# Substitutions in a nanobody against an ArsR family regulator

The target was an ArsR family transcriptional regulator from Actinomycetes.

Target sequence: MVNSYPDPSTAVFAALGDPTRQHLVRLLATGESTVSALAAQLPISLPGTLKHLGVLERAGIIDRTKSGRTVTVSLRPQSLADAEAWLRRNRTFWTQQLGNLADSFTTEEQG

Starting nanobody: EVQLVESGGGVVQPGGSLRLSCAASGFKFRSDIMYWYRQAAGIERELIASIEPDDPAGYVDSVKGRFTISRDNSENTMYLQMNSLRAEDTGLYYCAKLKSRRLRGRSGKYIINLVWGQGTLVTVSS

All structures and binding effects here were computed, not measured.

## L98F/L114F

Following L98F/L114F, the complex showed much weaker predicted binding than the starting design, the initial reference. Both positions (numbered sequentially along the chain) lay in the binder's CDR3 loop, where L98 had rested against target P43 and L114 had lacked a lasting contact. The candidate could not be placed reliably, so the effect of each larger ring remained unclear.

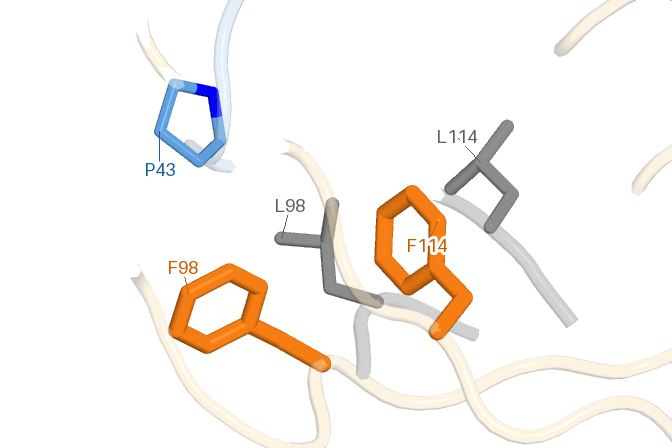
L98F/L114F near target P43, with old side chains in gray, new ones in orange and the target's residue in blue. Throughout, dashed lines are the polar contacts of just the one model drawn; a bond that most other predictions lack is treated as absent in the text.

## Y110T/I112L

Under Y110T/I112L, predicted affinity fell sharply. In CDR3, Y110 had lain against target H23, L42 and P43, and I112 against target Q41, L42 and P43. No dependable pose emerged, but removing an aromatic ring while changing a nearby side chain's branching may have spoiled their shared fit.

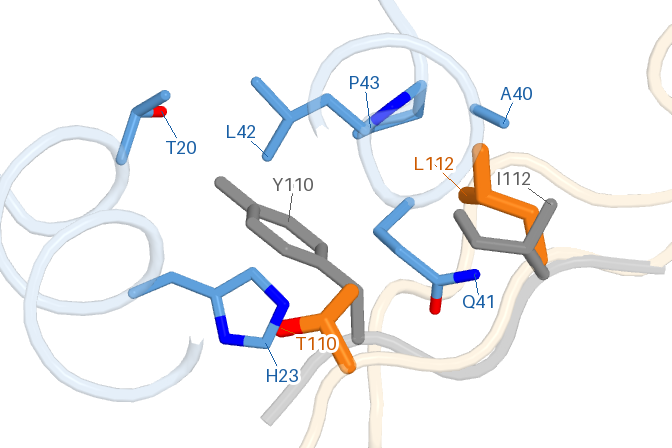
Y110T/I112L laid onto the reference pose, beside target T20, H23 and A40 to P43.

## E52R/Y110F

Modeling suggested that, upon E52R/Y110F, the binder lost much of its affinity. E52 in CDR2 had hydrogen-bonded to target S45, a natural pairing of carboxylate and hydroxyl that the longer, positive arginine may not have reproduced. Binder position 110 kept its ring but lost its hydroxyl. The resulting pose was uncertain, and either substitution could have been responsible.

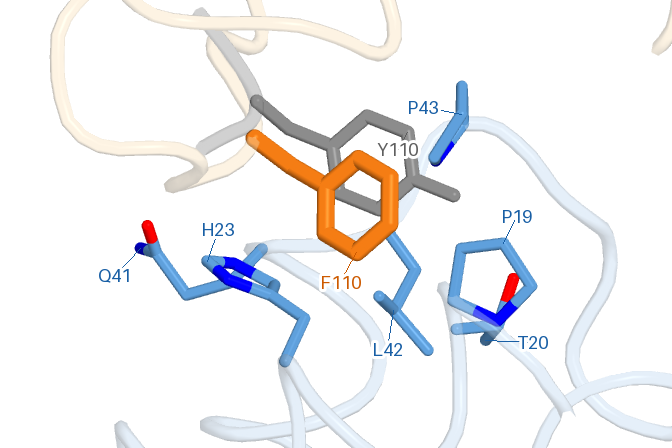
Y110F laid onto the reference pose, near target P19, T20, H23 and Q41 to P43.

## L98F/R106Y

In the model, L98F/R106Y made the binder stickier toward the target, and this candidate became the reference. Where L98 had met only target P43, F98 spread across A40, L42 and P43, suggesting that a flat ring suited this largely nonpolar stretch. Also in CDR3, Y106 grazed target R26, whereas arginine had found no regular partner.

The pose shifted too. In the binder's framework, L47 traded packing against target A39 for S36, and V60 left target S36 and L46. Binder E88 gained a backbone hydrogen bond to target R69, although binder R38 brought a like charge near that arginine. The improvement could not be assigned to either substitution alone.

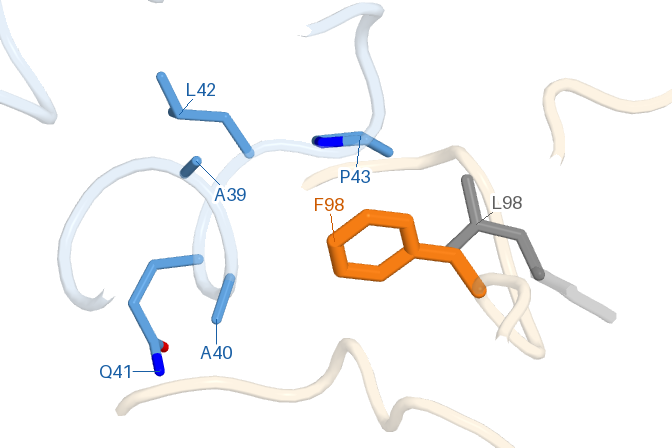
L98F beside target residues A39 to P43.

## S100Y/L114F

Our model suggested that S100Y/L114F severely hindered recognition of the target. In the reference's CDR3, S100 skimmed target P43, and L114 now sat against target A40. Two added rings may have crowded this area, though there was no trustworthy pose to confirm it.

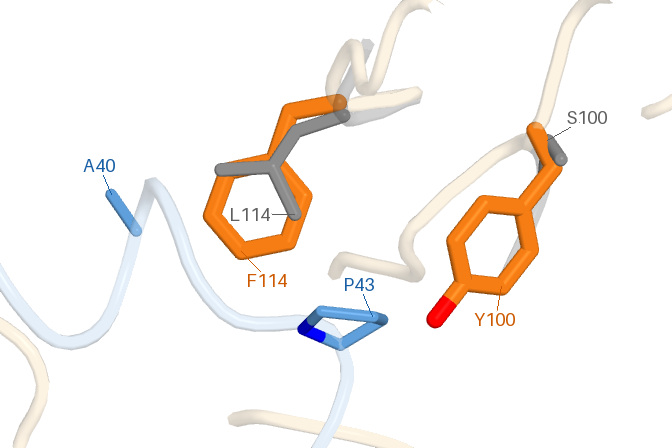
S100Y/L114F laid onto the reference pose, with target A40 and P43.

## E52L/F98W

Following E52L/F98W, computed binding was greatly impaired, and the candidate's placement was unresolved. Leucine's side chain could not supply the hydrogen bond that binder E52 had made with target S45. Tryptophan may also have been too bulky for the place binder F98 had occupied against target A40, L42 and P43.

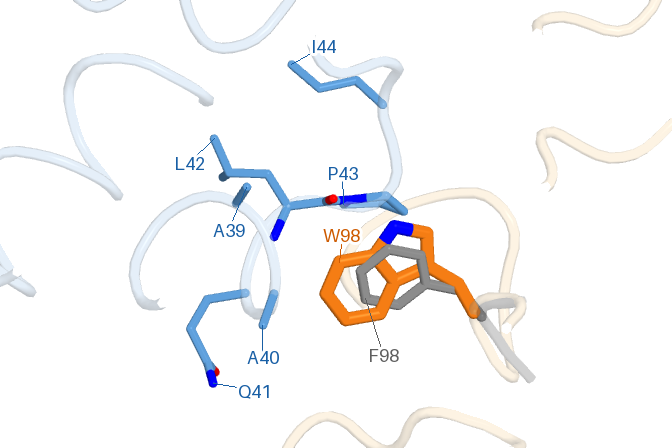
F98W laid onto the reference pose, alongside target A39 to I44.

## F98H/R101E

Under F98H/R101E, expected affinity dropped steeply. Both CDR3 residues had leaned on target P43, with F98 also covering target A40 and L42. A more polar ring and a charge reversal may have suited this nonpolar patch poorly, but the new contacts could not be established.

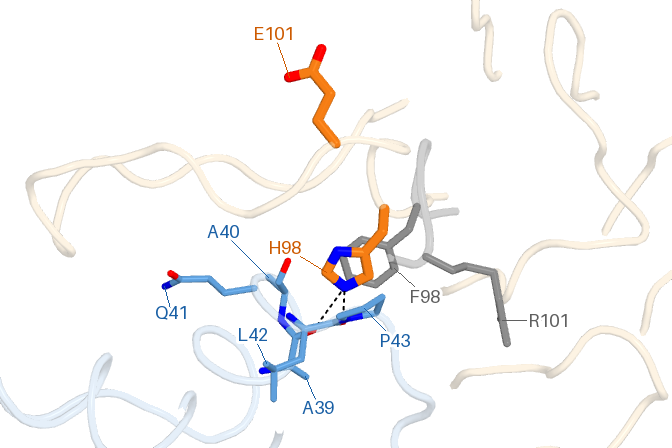
F98H/R101E with target residues A39 to P43.

## A57M/R101L

Modeling suggested that, upon A57M/R101L, the binder lost a great deal of affinity. A57 in CDR2 had only brushed target P47, while R101 in CDR3 had pressed against target P43. Methionine may have needed more room, or leucine may have lacked arginine's reach and polarity. The pose was too uncertain to tell.

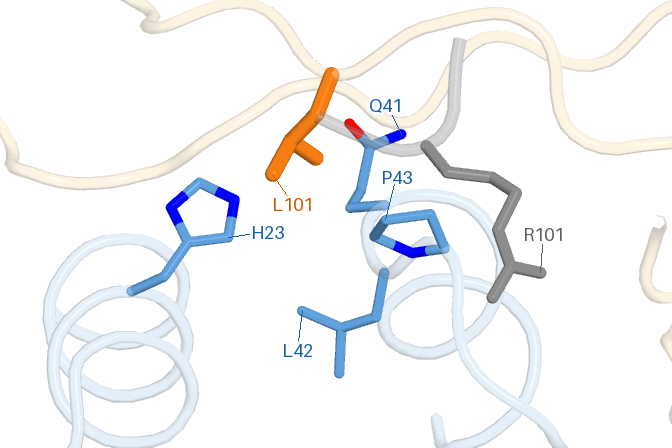
R101L laid onto the reference pose, near target H23 and Q41 to P43.

## A57P/I112A

A57P/I112A was predicted to make the binder stickier, and both substitutions joined L98F/R106Y in the reference. Binder P57 brushed target P47 just as alanine had, while binder position 112 exchanged a faint contact with target Q41 for faint ones with A40 and P43. Elsewhere in CDR3, L103 gained packing against target T20.

These contacts explained little. Proline may have stiffened CDR2, or the smaller alanine may have let CDR3 settle differently.

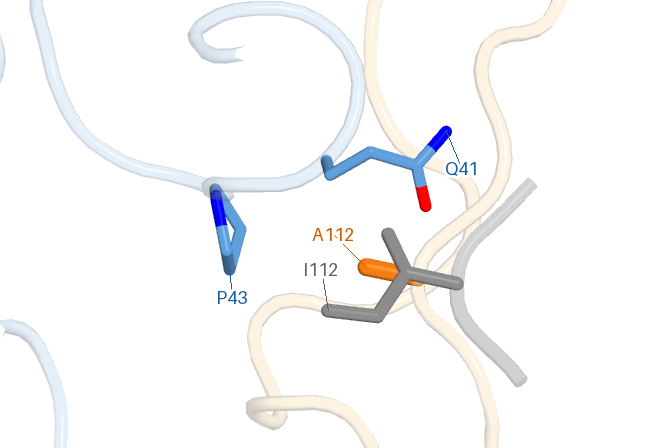
I112A beside target Q41 and P43.

## I33V/L114F

Our model suggested that I33V/L114F strongly hindered recognition, leaving no convincing pose. I33 in CDR1 had nestled against target I44 and S45, which the shorter valine might have reached less well. Binder L114 had contacted target A40. Every candidate carrying L114F had fared badly, which cast suspicion on it, although it was never tested alone.

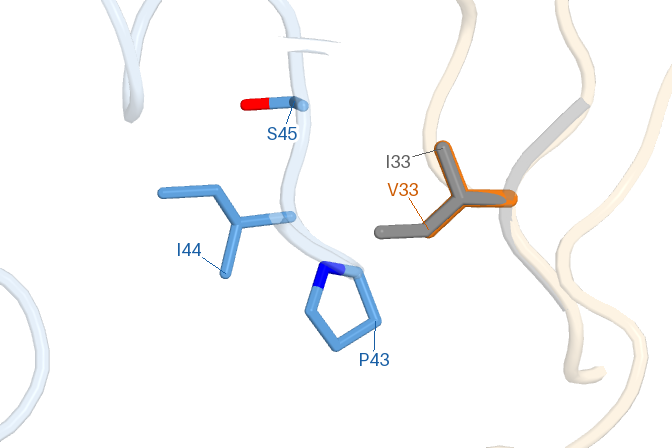
I33V laid onto the reference pose, with target P43, I44 and S45.

## K109S/Y110W

Following K109S/Y110W, the complex showed far poorer predicted binding. Neither CDR3 position held a stable target contact in this reference. S109 still had none, while W110 settled against target H23 and P43. However, packing disappeared between binder Y35 and target I44, binder E46 and target R69, and binder L103 and target T20. The ring's new contacts may have come at the expense of the wider interface.

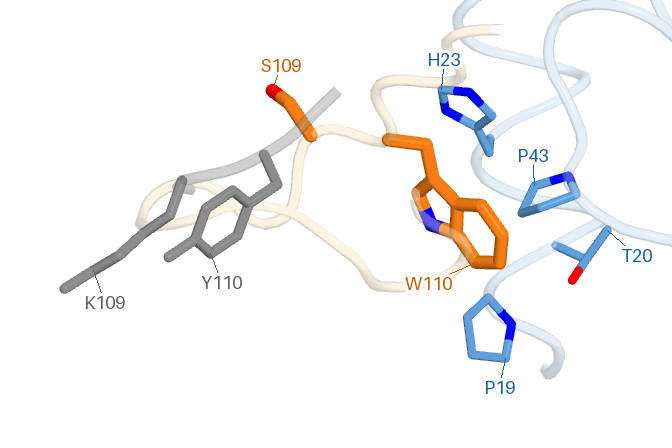
K109S/Y110W near target P19, T20, H23 and P43, with the old binder laid onto the new pose.

## R101E/Y106S

Under R101E/Y106S, modeled affinity went down markedly. In CDR3, R101 had rested on target P43 and Y106 on target P19. Aromatic rings often pack well against proline, so serine may have given up useful surface, and the charge reversal at binder position 101 was again a suspect. No reliable placement was available to check either idea.

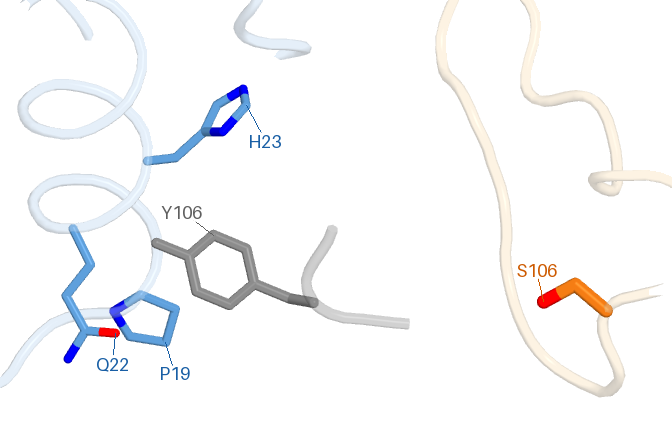
Y106S laid onto the reference pose, near target P19, Q22 and H23.

## E52T/L114I

Modeling suggested that, upon E52T/L114I, the binder suffered a large loss of affinity. T52 only grazed target S45, without glutamate's hydrogen bond, and I114 scarcely met target A40, where leucine had packed. Both new side chains branched close to the backbone, which probably limited their reach. Binder I33, E46 and L103 also lost their packing against target S45, R69 and T20, respectively.

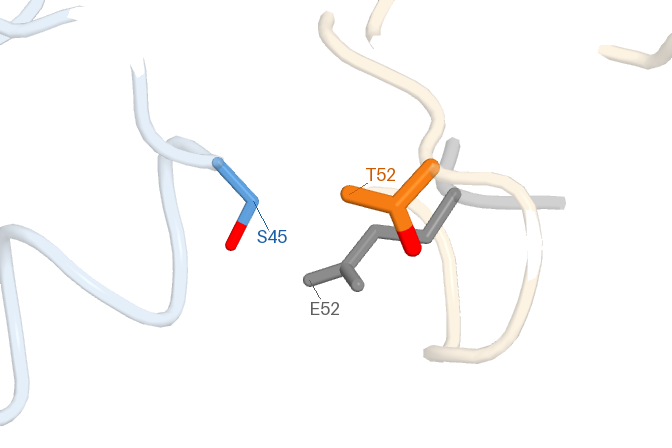
E52T beside target S45.

## G58T/L103V

In the prediction, G58T/L103V rendered the binder far less sticky, with no well-defined pose. G58 in CDR2 had lightly touched target L46 and P47, and L103 in CDR3 had lain against target P19 and T20. Threonine may have crowded a spot suited to glycine, while valine may have fallen short of leucine's partners.

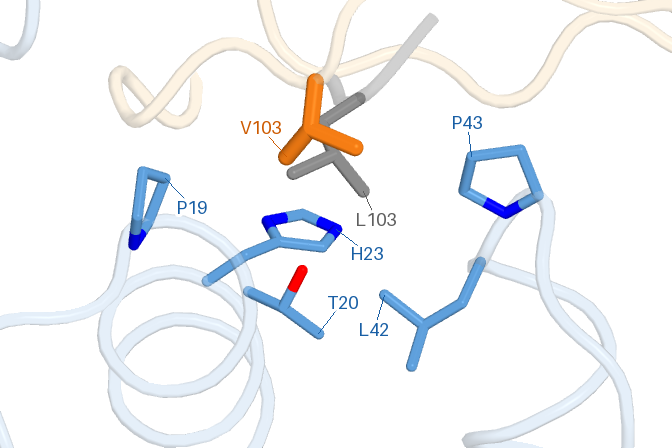
L103V with target P19, T20, H23, L42 and P43.

## R104Y/A112M

Our model suggested that R104Y/A112M greatly hindered recognition. In CDR3, R104 had lacked a consistent partner, whereas Y104 hydrogen-bonded to target H23 and R26 and lay against H23. Binder F98 also reached target Q41. Meanwhile, M112 lost alanine's light contacts with target A40 and P43, and binder L103 left target T20. The contacts did not account for so large a decline, though methionine's bulk may have disturbed the loop.

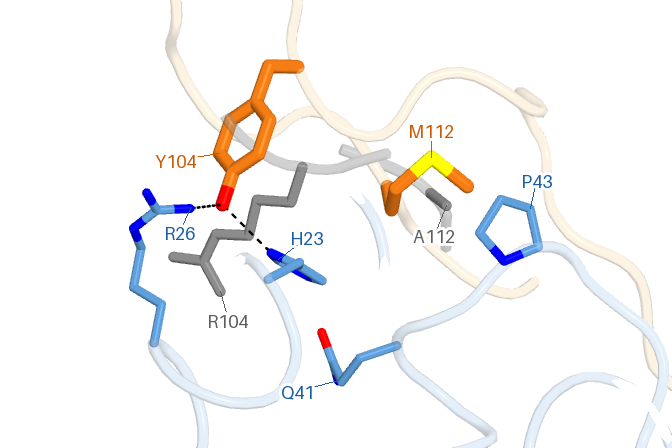
R104Y/A112M with target H23, R26, Q41 and P43.

## Y110W/I111G

Following Y110W/I111G, the complex showed improved predicted binding, and this candidate became the reference. Neither CDR3 position had been steadily engaged. G111 remained free, but W110 now rested on target A37. Binder Y106 gained packing against target Q41 and P43, and binder S107 formed a backbone hydrogen bond to target Q41. Binder L103 again left target T20, so that contact appeared dispensable.

Paired with K109S, the same tryptophan had landed elsewhere and the candidate had fared much worse. Glycine's flexibility may have allowed a more favorable loop arrangement here, although keeping binder K109 could also have mattered.

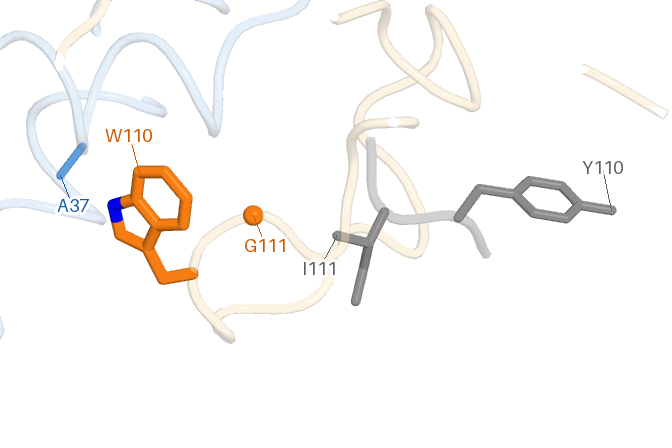
Y110W/I111G near target A37, with the old binder laid onto the new pose.

## The resulting design

The best design carried A57P/L98F/R106Y/Y110W/I111G/I112A. It was predicted to bind far better than the starting nanobody, and its interface was modeled with confidence.

Final nanobody: EVQLVESGGGVVQPGGSLRLSCAASGFKFRSDIMYWYRQAAGIERELIASIEPDDPPGYVDSVKGRFTISRDNSENTMYLQMNSLRAEDTGLYYCAKFKSRRLRGYSGKWGANLVWGQGTLVTVSS

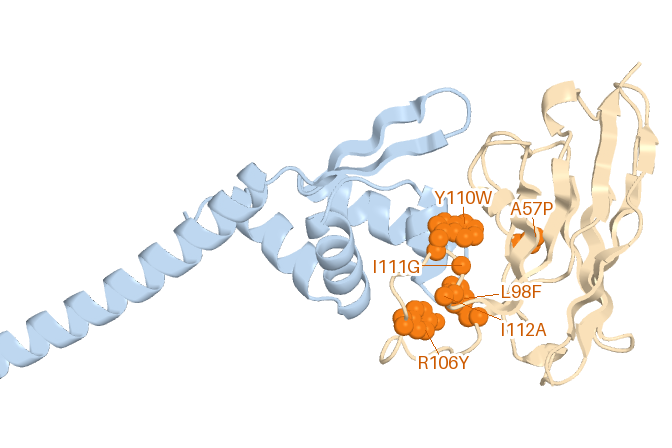
The whole final complex, with the target in pale blue, the binder in pale orange and side chains that differ from the start as orange spheres.

## What this target wanted from a binder

The predictions favored nonpolar packing along target A40 to L46, supported by hydrogen bonds. In CDR3, that meant phenylalanine at 98 across target A40 to P43, leucine at 114 on target A40, and leucine at 103 against target H23 and P43. Aromatic Y106 and W110 extended the binder's coverage, while compact A112 and flexible G111, along with P57 in CDR2, may have helped shape the loops.

The favored hydrogen bonds linked binder E52 to target S45, binder S107 and N113 to target Q41, and binder Y35, S50 and R101 to the backbones of target I44, L46 and P43, respectively. Binder I33 supplied aliphatic packing on target I44. The framework contributed too, with L47 against target S36 and L46, E44 hydrogen-bonded to target T34, and acidic E46 in a salt bridge with target R69.

The predictions disfavored candidates that replaced binder E52, R101 or L114, shortened I33 or L103, or put histidine or tryptophan at 98, although paired substitutions left individual blame uncertain. New aromatic contacts around target H23 were not enough on their own. The favored route was to adjust CDR3 while preserving the packing and hydrogen bonds along target A40 to L46.